The target is a bacterial UPF0033 domain-containing protein, or one domain of it: MTCLRNCIVPKNRKIDIRNVAWPICVLNCKKEVNLMKKGEQMEVLVKDIDVVDNLVALMEQLLDHSIEKYRENKYYRLIIKKDNGN

The starting design is a 63-residue minibinder: SSLMESYRADLERAARALVAKGKSGETRLMTFIDIFEKYDAMGADDKEMKRAFSEIYRKYADQ

The predicted pose of the binder on its target:
């Protein structure tokens, strides 16, 4: 109740699943995706490309999320965005 | 608990059906997630559900 008046600021979420065993890492990420509000984005840190592929498939199935992937030195950084309903 | 018994039974039933139909690992994973979310909404214990999820998924992984 003491939050911003007259303004809704998208919350930037972050989850690091680089050291969480598959398949629980995917489940943990999906639970965080379910908590996203319209217009929010989430950064996901992932070690294995197979997990990246699982998450991409999940986001494509949802239709109201987009996912961008970025390769870092020893891991992947994913940006998941929940559509505003435009 | 009977809630956890139902959850495990649903996962086992789904896994056997998915194997019989030749469904991909991604389809199996998505199906398991749907079942998890159903029972999570019903108040099943998160830690126990995750443990059973991994156990049952791996049981059928090579089939």
């Amino acid at each position: 109740m003491t939050c911003l008046r007259n303004c809704i600021v998208p919350k930037n979420r972050k989850i690091d699943i680089r050291n969480v065993a598959w398949p629980i890492c995917v489940l943990n990420c999906k639970k965080e995706v379910n908590l996203m509000k319209k217009g929010e984005q989430m950064e996901v840190l992932v070690k294995d490309i197979d997990v990246v592929d699982n998450l991409v498939a999940l986001m494509e199935q949802l239709l109201d999320h987009s996912i961008e992937k970025y390769r870092e030195n020893k891991y992947y950084r994913l940006i998941i965005k929940k559509d505003n309903g435009n | 608990s009977s809630l956890m018994e139902s959850y495990r039974a649903d996962l086992e039933r789904a896994a056997r059906a998915l194997v019989a139909k030749g469904k991909s690992g991604e389809t199996r994973l998505m199906t398991f997630i749907d079942i998890f979310e159903k029972y999570d909404a019903m108040g099943a214990d998160d830690k126990e559900m995750k443990r059973a999820f991994s156990e049952i998924y791996r049981k059928y992984a090579d089939q």

The site is mostly helical. Target W22, P23, I24, V26, L27, A57 and L58 offer nonpolar surface, while target N28, K30, K31, N34, N54 and Q61 offer polar or charged groups. The binder meets them with its second and third helices. The structures and all effects on binding described here are computed predictions, not measurements.

Trial 1 combines F36P and R58K, and predicted affinity falls sharply. In the starting design, binder F36 rests against target L27 and K31, while binder R58 only grazes target W22 and P23. The variant cannot be placed reliably on the target. Proline removes the ring and may distort helix 2, although its effect is not isolated.

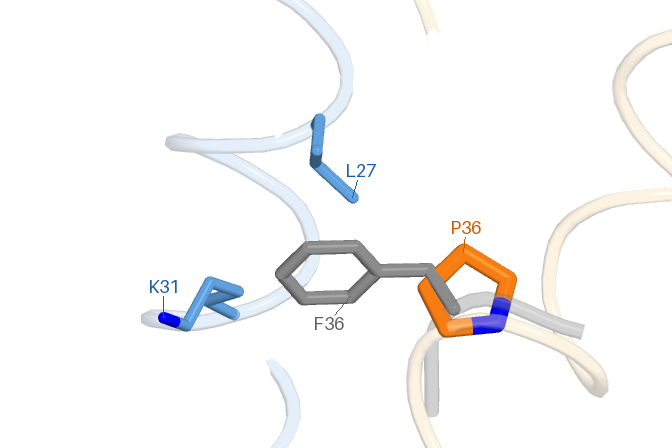
F36P laid onto the earlier pose near target L27 and K31, with the old side chain gray, the new one orange and target residues blue. Throughout, dashed lines are the polar contacts of just the one model drawn; the discussion ignores those that don't recur across predictions.

Trial 2, E26T with M30N, ranks worse than the start. On helix 2, binder E26 touches target A57, and T26 adds target L58. Binder M30 lies against target A57, L58 and Q61, whereas N30 keeps target L58 and hydrogen-bonds to target Q61. Binder I33 trades target L58 for K30, and binder E37 loses its salt bridge to that lysine. This loss and the reduced nonpolar surface at position 30 may outweigh the new contacts.

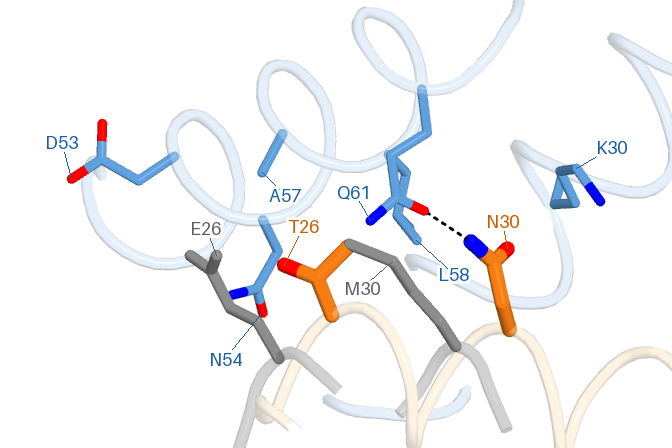
M30N and E26T with target K30, D53, N54, A57, L58 and Q61.

In trial 3, F53Y has a strongly negative predicted effect. Binder F53, on helix 3, sits against target P23 and L27, and with tyrosine no dependable binding arrangement emerges. The only addition is a hydroxyl, which probably lacks room or a hydrogen-bond partner on this nonpolar patch.

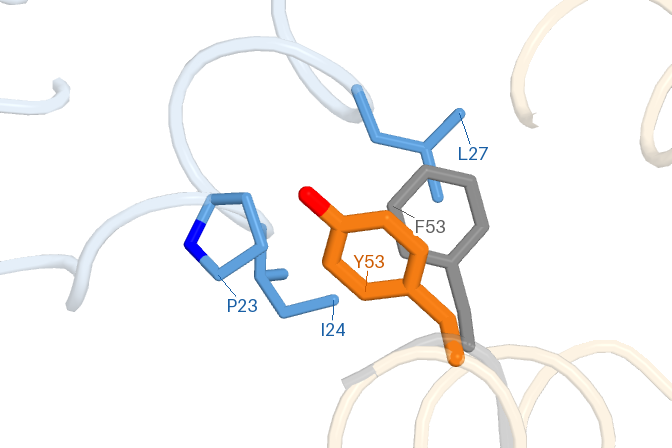
F53Y laid onto the earlier pose, with target P23, I24 and L27.

Trial 4 pairs E26D with Y57K and ranks far worse. Binder E26 and Y57 contact target A57 and W22, respectively, but neither replacement holds a steady contact. The binder shifts, losing the hydrogen bond from its E37 to target N34 and the contact of its F53 with target P23. Shortening one side chain and replacing a ring with a charge may release anchors on both helices.

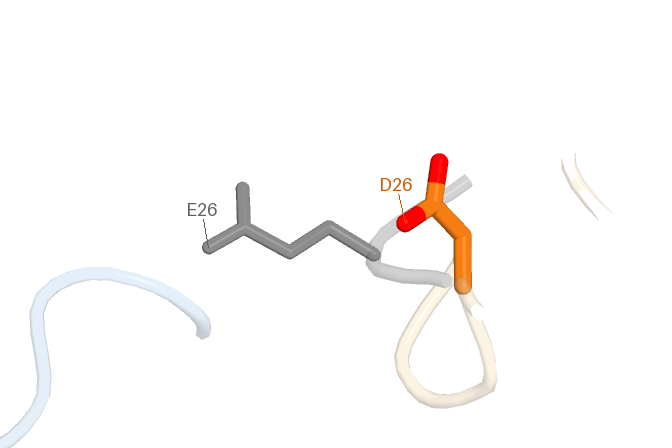
E26D, with the old binder laid onto the new pose.

With E37I in trial 5, predicted affinity falls steeply. Binder E37, on helix 2, forms a salt bridge with target K30 and a hydrogen bond with target N34. An isoleucine side chain can make neither, which plausibly explains why the variant's placement is uncertain.

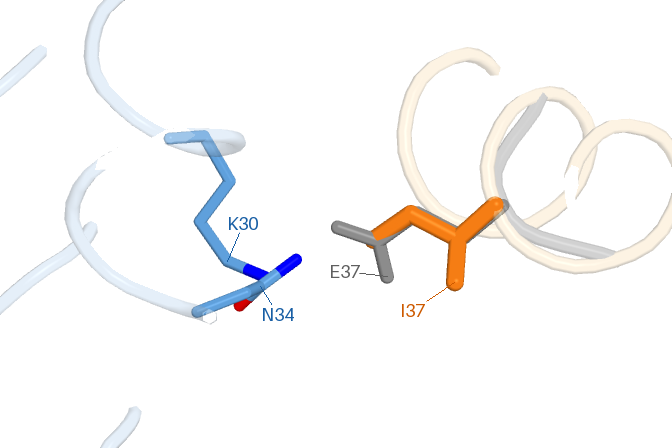
E37I laid onto the earlier pose, with target K30 and N34.

Trial 6 makes E37N and Y57F together and ranks far worse. Again there is no reliable model of the complex. Asparagine is polar but shorter than glutamate and uncharged, so it cannot keep the salt bridge to target K30. Phenylalanine removes a hydroxyl from the ring that meets target W22. This trial alone cannot apportion the loss.

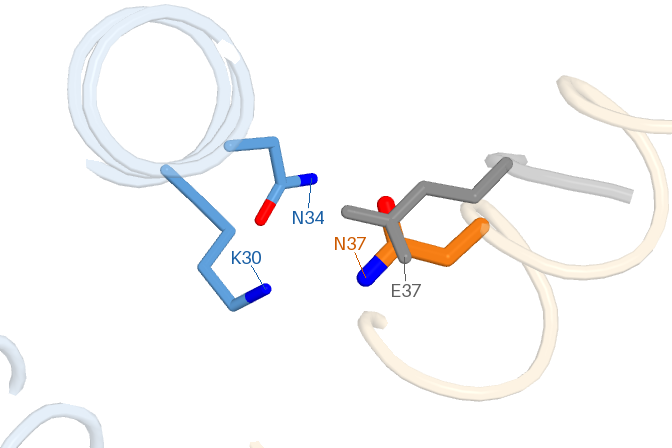
E37N with target K30 and N34.

Trial 7 tests Y57F alone, and predicted affinity rises sharply. On helix 3, binder Y57 contacts only target W22, whereas F57 also reaches target P23. Binder S54 takes over from binder K50 against target I24. The ring seems to fit the tryptophan and proline better without its hydroxyl, and the result points to E37N as the damaging substitution in trial 6. Y57F is carried forward in the new running best.

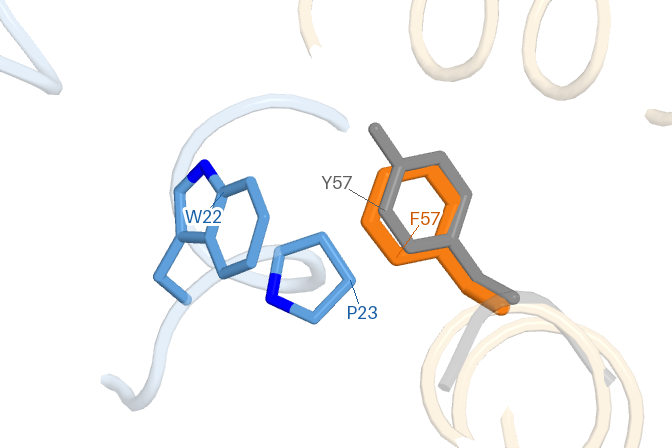
Y57F with target W22 and P23.

In trial 8, D46E leaves predicted affinity about level and is not kept. Either acid at this helix 3 position forms a salt bridge with target K31, suggesting that charge matters more than length. An added bridge from binder D40 to the same lysine brings no evident benefit.

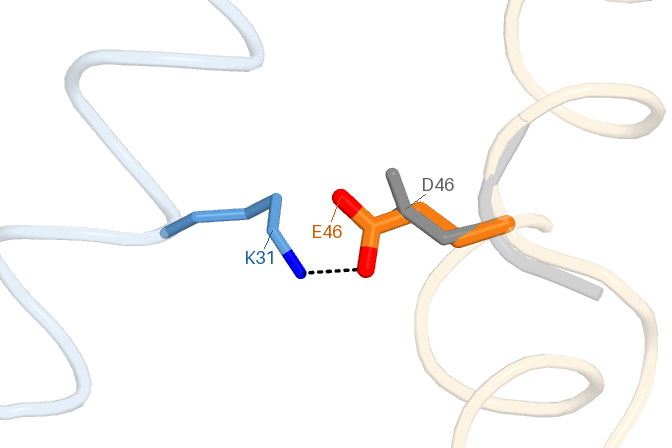
D46E with target K31.

Trial 9 joins F53M to S54A, with a large negative predicted effect. Where binder F53 covers target P23 and L27, methionine only brushes the leucine. Binder A54 retains the serine's contact with target I24. Loss of the broad, rigid ring is therefore the likelier cause, though neither substitution is tested alone.

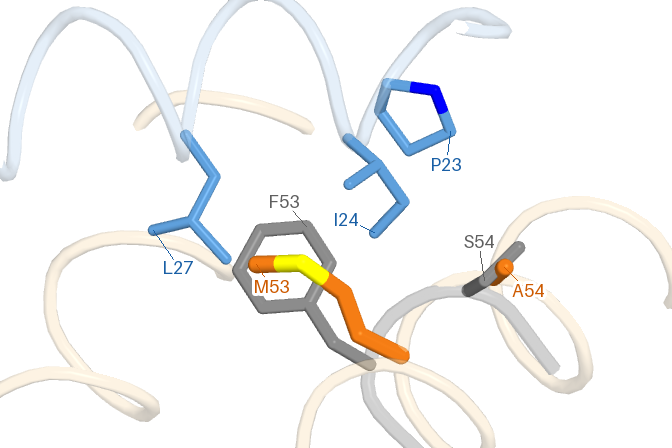
F53M and S54A with target P23, I24 and L27.

Trial 10, S54T, ranks about the same as the running best, which stands. Binder S54 sits against target I24, while threonine only skims target P23 and I24. Binder K50 regains its contact with target I24, perhaps compensating.

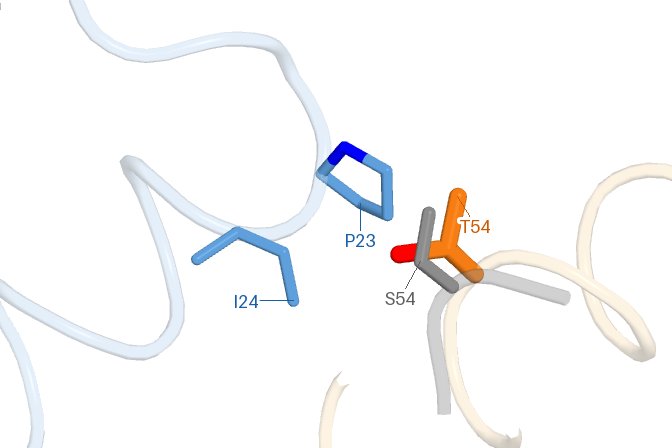
S54T with target P23 and I24.

In trial 11, F36Y and F57V together have a roughly neutral predicted effect and are not retained. Binder Y36 keeps the ring's contacts with target L27 and K31 and adds a hydrogen bond to the lysine. Binder V57, though smaller than phenylalanine, still meets target W22 and P23. Among other changes, binder K50 loses its hydrogen bond to target N28. Both substitutions may be tolerated, or a gain may cancel a loss.

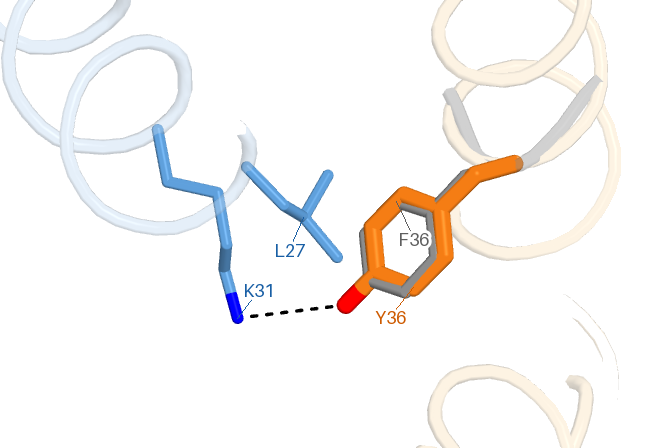
F36Y with target L27 and K31.

Trial 12 introduces S54I, and predicted affinity falls. Isoleucine keeps the serine's contact with target I24 and adds target P23, but binder F57 loses its own contact with that proline. The bulkier side chain appears to compete with the nearby ring for the same surface.

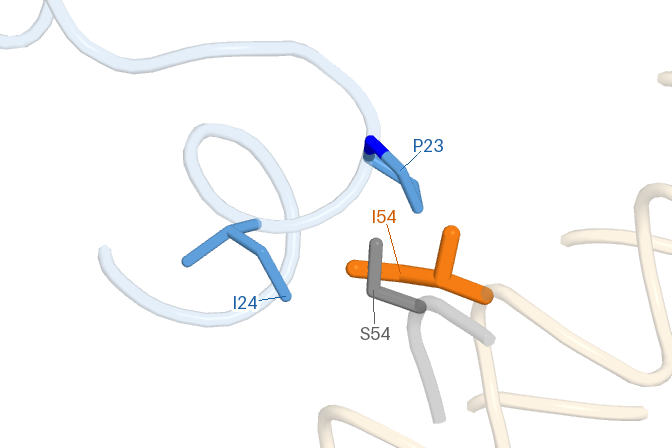
S54I with target P23 and I24.

Trial 13 combines E26F and R58L, and the predicted effect is positive. Binder E26 touches only target A57, whereas F26 spreads across target N54, A57, L58 and Q61. On helix 3, binder R58 hydrogen-bonds to the backbone of target W22, and its leucine replacement instead lies against target W22 and P23. The added nonpolar packing seems to outweigh contacts lost by binder L29, M30 and I33, but neither substitution can be credited alone. Both join Y57F in the running best.

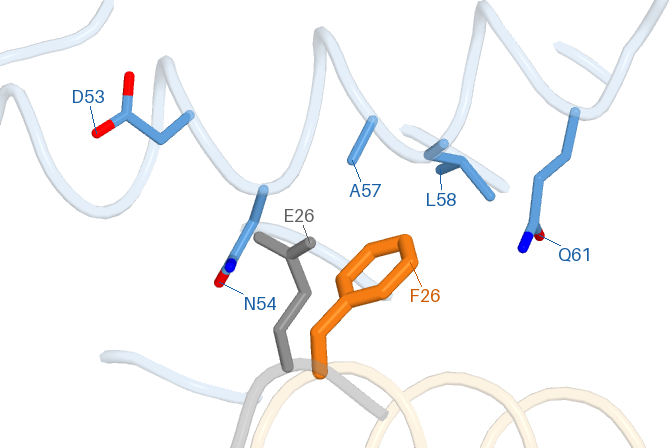
E26F with target D53, N54, A57, L58 and Q61.

Trial 14, F26I with F57W, ranks worse. Binder I26 keeps target A57 and L58 but lacks the ring's reach to target N54 and Q61. Binder W57 still contacts target W22 and P23, while binder L58 loses both. Reduced coverage at position 26, crowding by tryptophan, or both could be responsible.

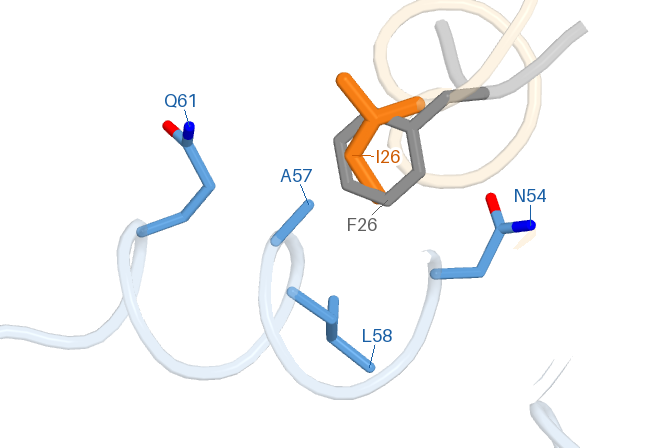
F26I with target N54, A57, L58 and Q61.

With D46V and F57W in trial 15, predicted affinity falls markedly. Binder V46 has no lasting target contact, so the aspartate's salt bridge to target K31 is gone, although binder D40 forms one instead. Binder W57 holds target W22 but not P23, and binder L58 again loses both. The repetition suggests that tryptophan displaces its neighbor, but the missing acid may also contribute.

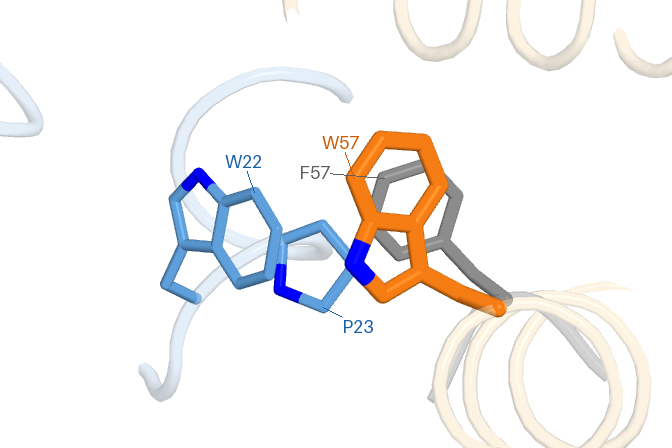
F57W with target W22 and P23.

In trial 16, I33S has a negative predicted effect. Binder I33, on helix 2, rests on target L27, whereas serine touches target K30 instead. The small polar side chain probably leaves the leucine less well covered.

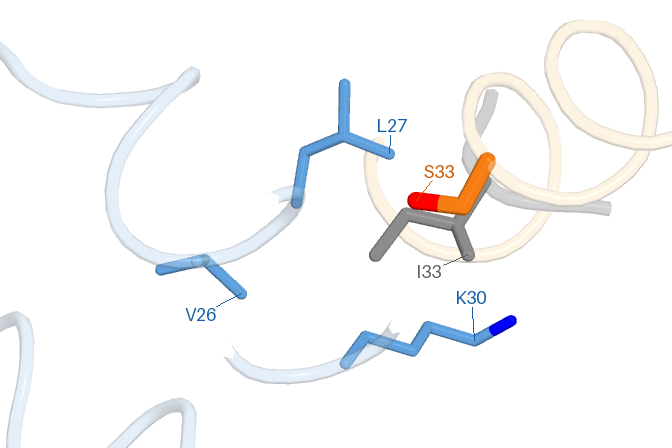
I33S with target V26, L27 and K30.

Trial 17 pairs A44G with D46E, and predicted affinity is essentially unchanged. Binder position 44 lies in a loop and makes no stable target contact as either residue. Binder E46 preserves the salt bridge to target K31, as in trial 8. Neither substitution is kept.

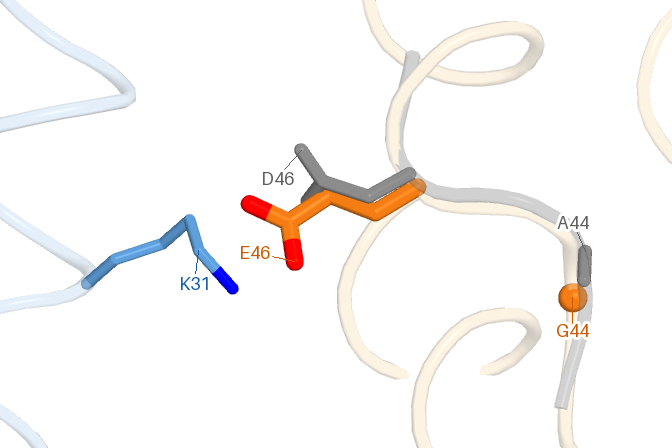
D46E and A44G with target K31.

The best design overall comes from trial 13, carries E26F, Y57F and R58L, and ranks far better than the start: SSLMESYRADLERAARALVAKGKSGFTRLMTFIDIFEKYDAMGADDKEMKRAFSEIFLKYADQ

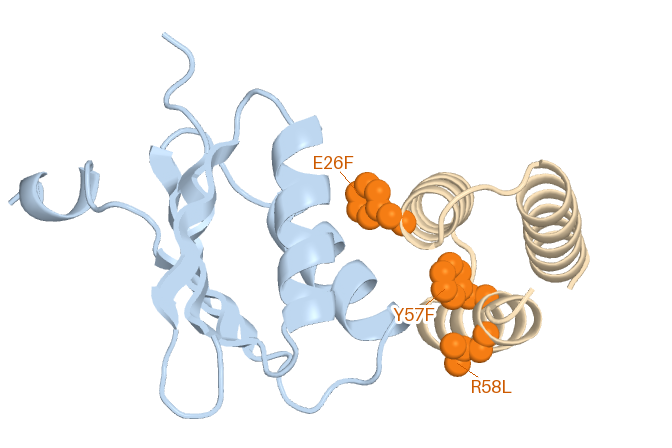
The final complex, with the target pale blue, the binder pale orange and side chains that differ from the start as orange spheres.

The predictions favor a binder that covers the target's nonpolar surface with closely fitting hydrophobic side chains. Binder F53, I33 and F36 gather around target L27, with phenylalanine preferred at 53 and tyrosine apparently acceptable at 36, where its hydroxyl finds a partner. Against target W22 and P23, phenylalanine is clearly favored over tyrosine at binder position 57, and valine may also serve. Binder L58 on that same patch and binder F26 across target N54, A57, L58 and Q61 are favored as a pair. Binder L29 and M30 complete the packing against target V26 and L58.

On the polar side, the predictions favor glutamate at binder position 37 for target K30 and N34, and either acid at binder position 46 for target K31. Binder position 54 is best kept small. Substitutions to avoid are tyrosine at 53, serine at 33, isoleucine at 54 and removal of the charge at 37. Proline at 36, methionine at 53, asparagine at 30, valine at 46 and lysine or tryptophan at 57 also look unfavorable, though each appears only alongside another substitution.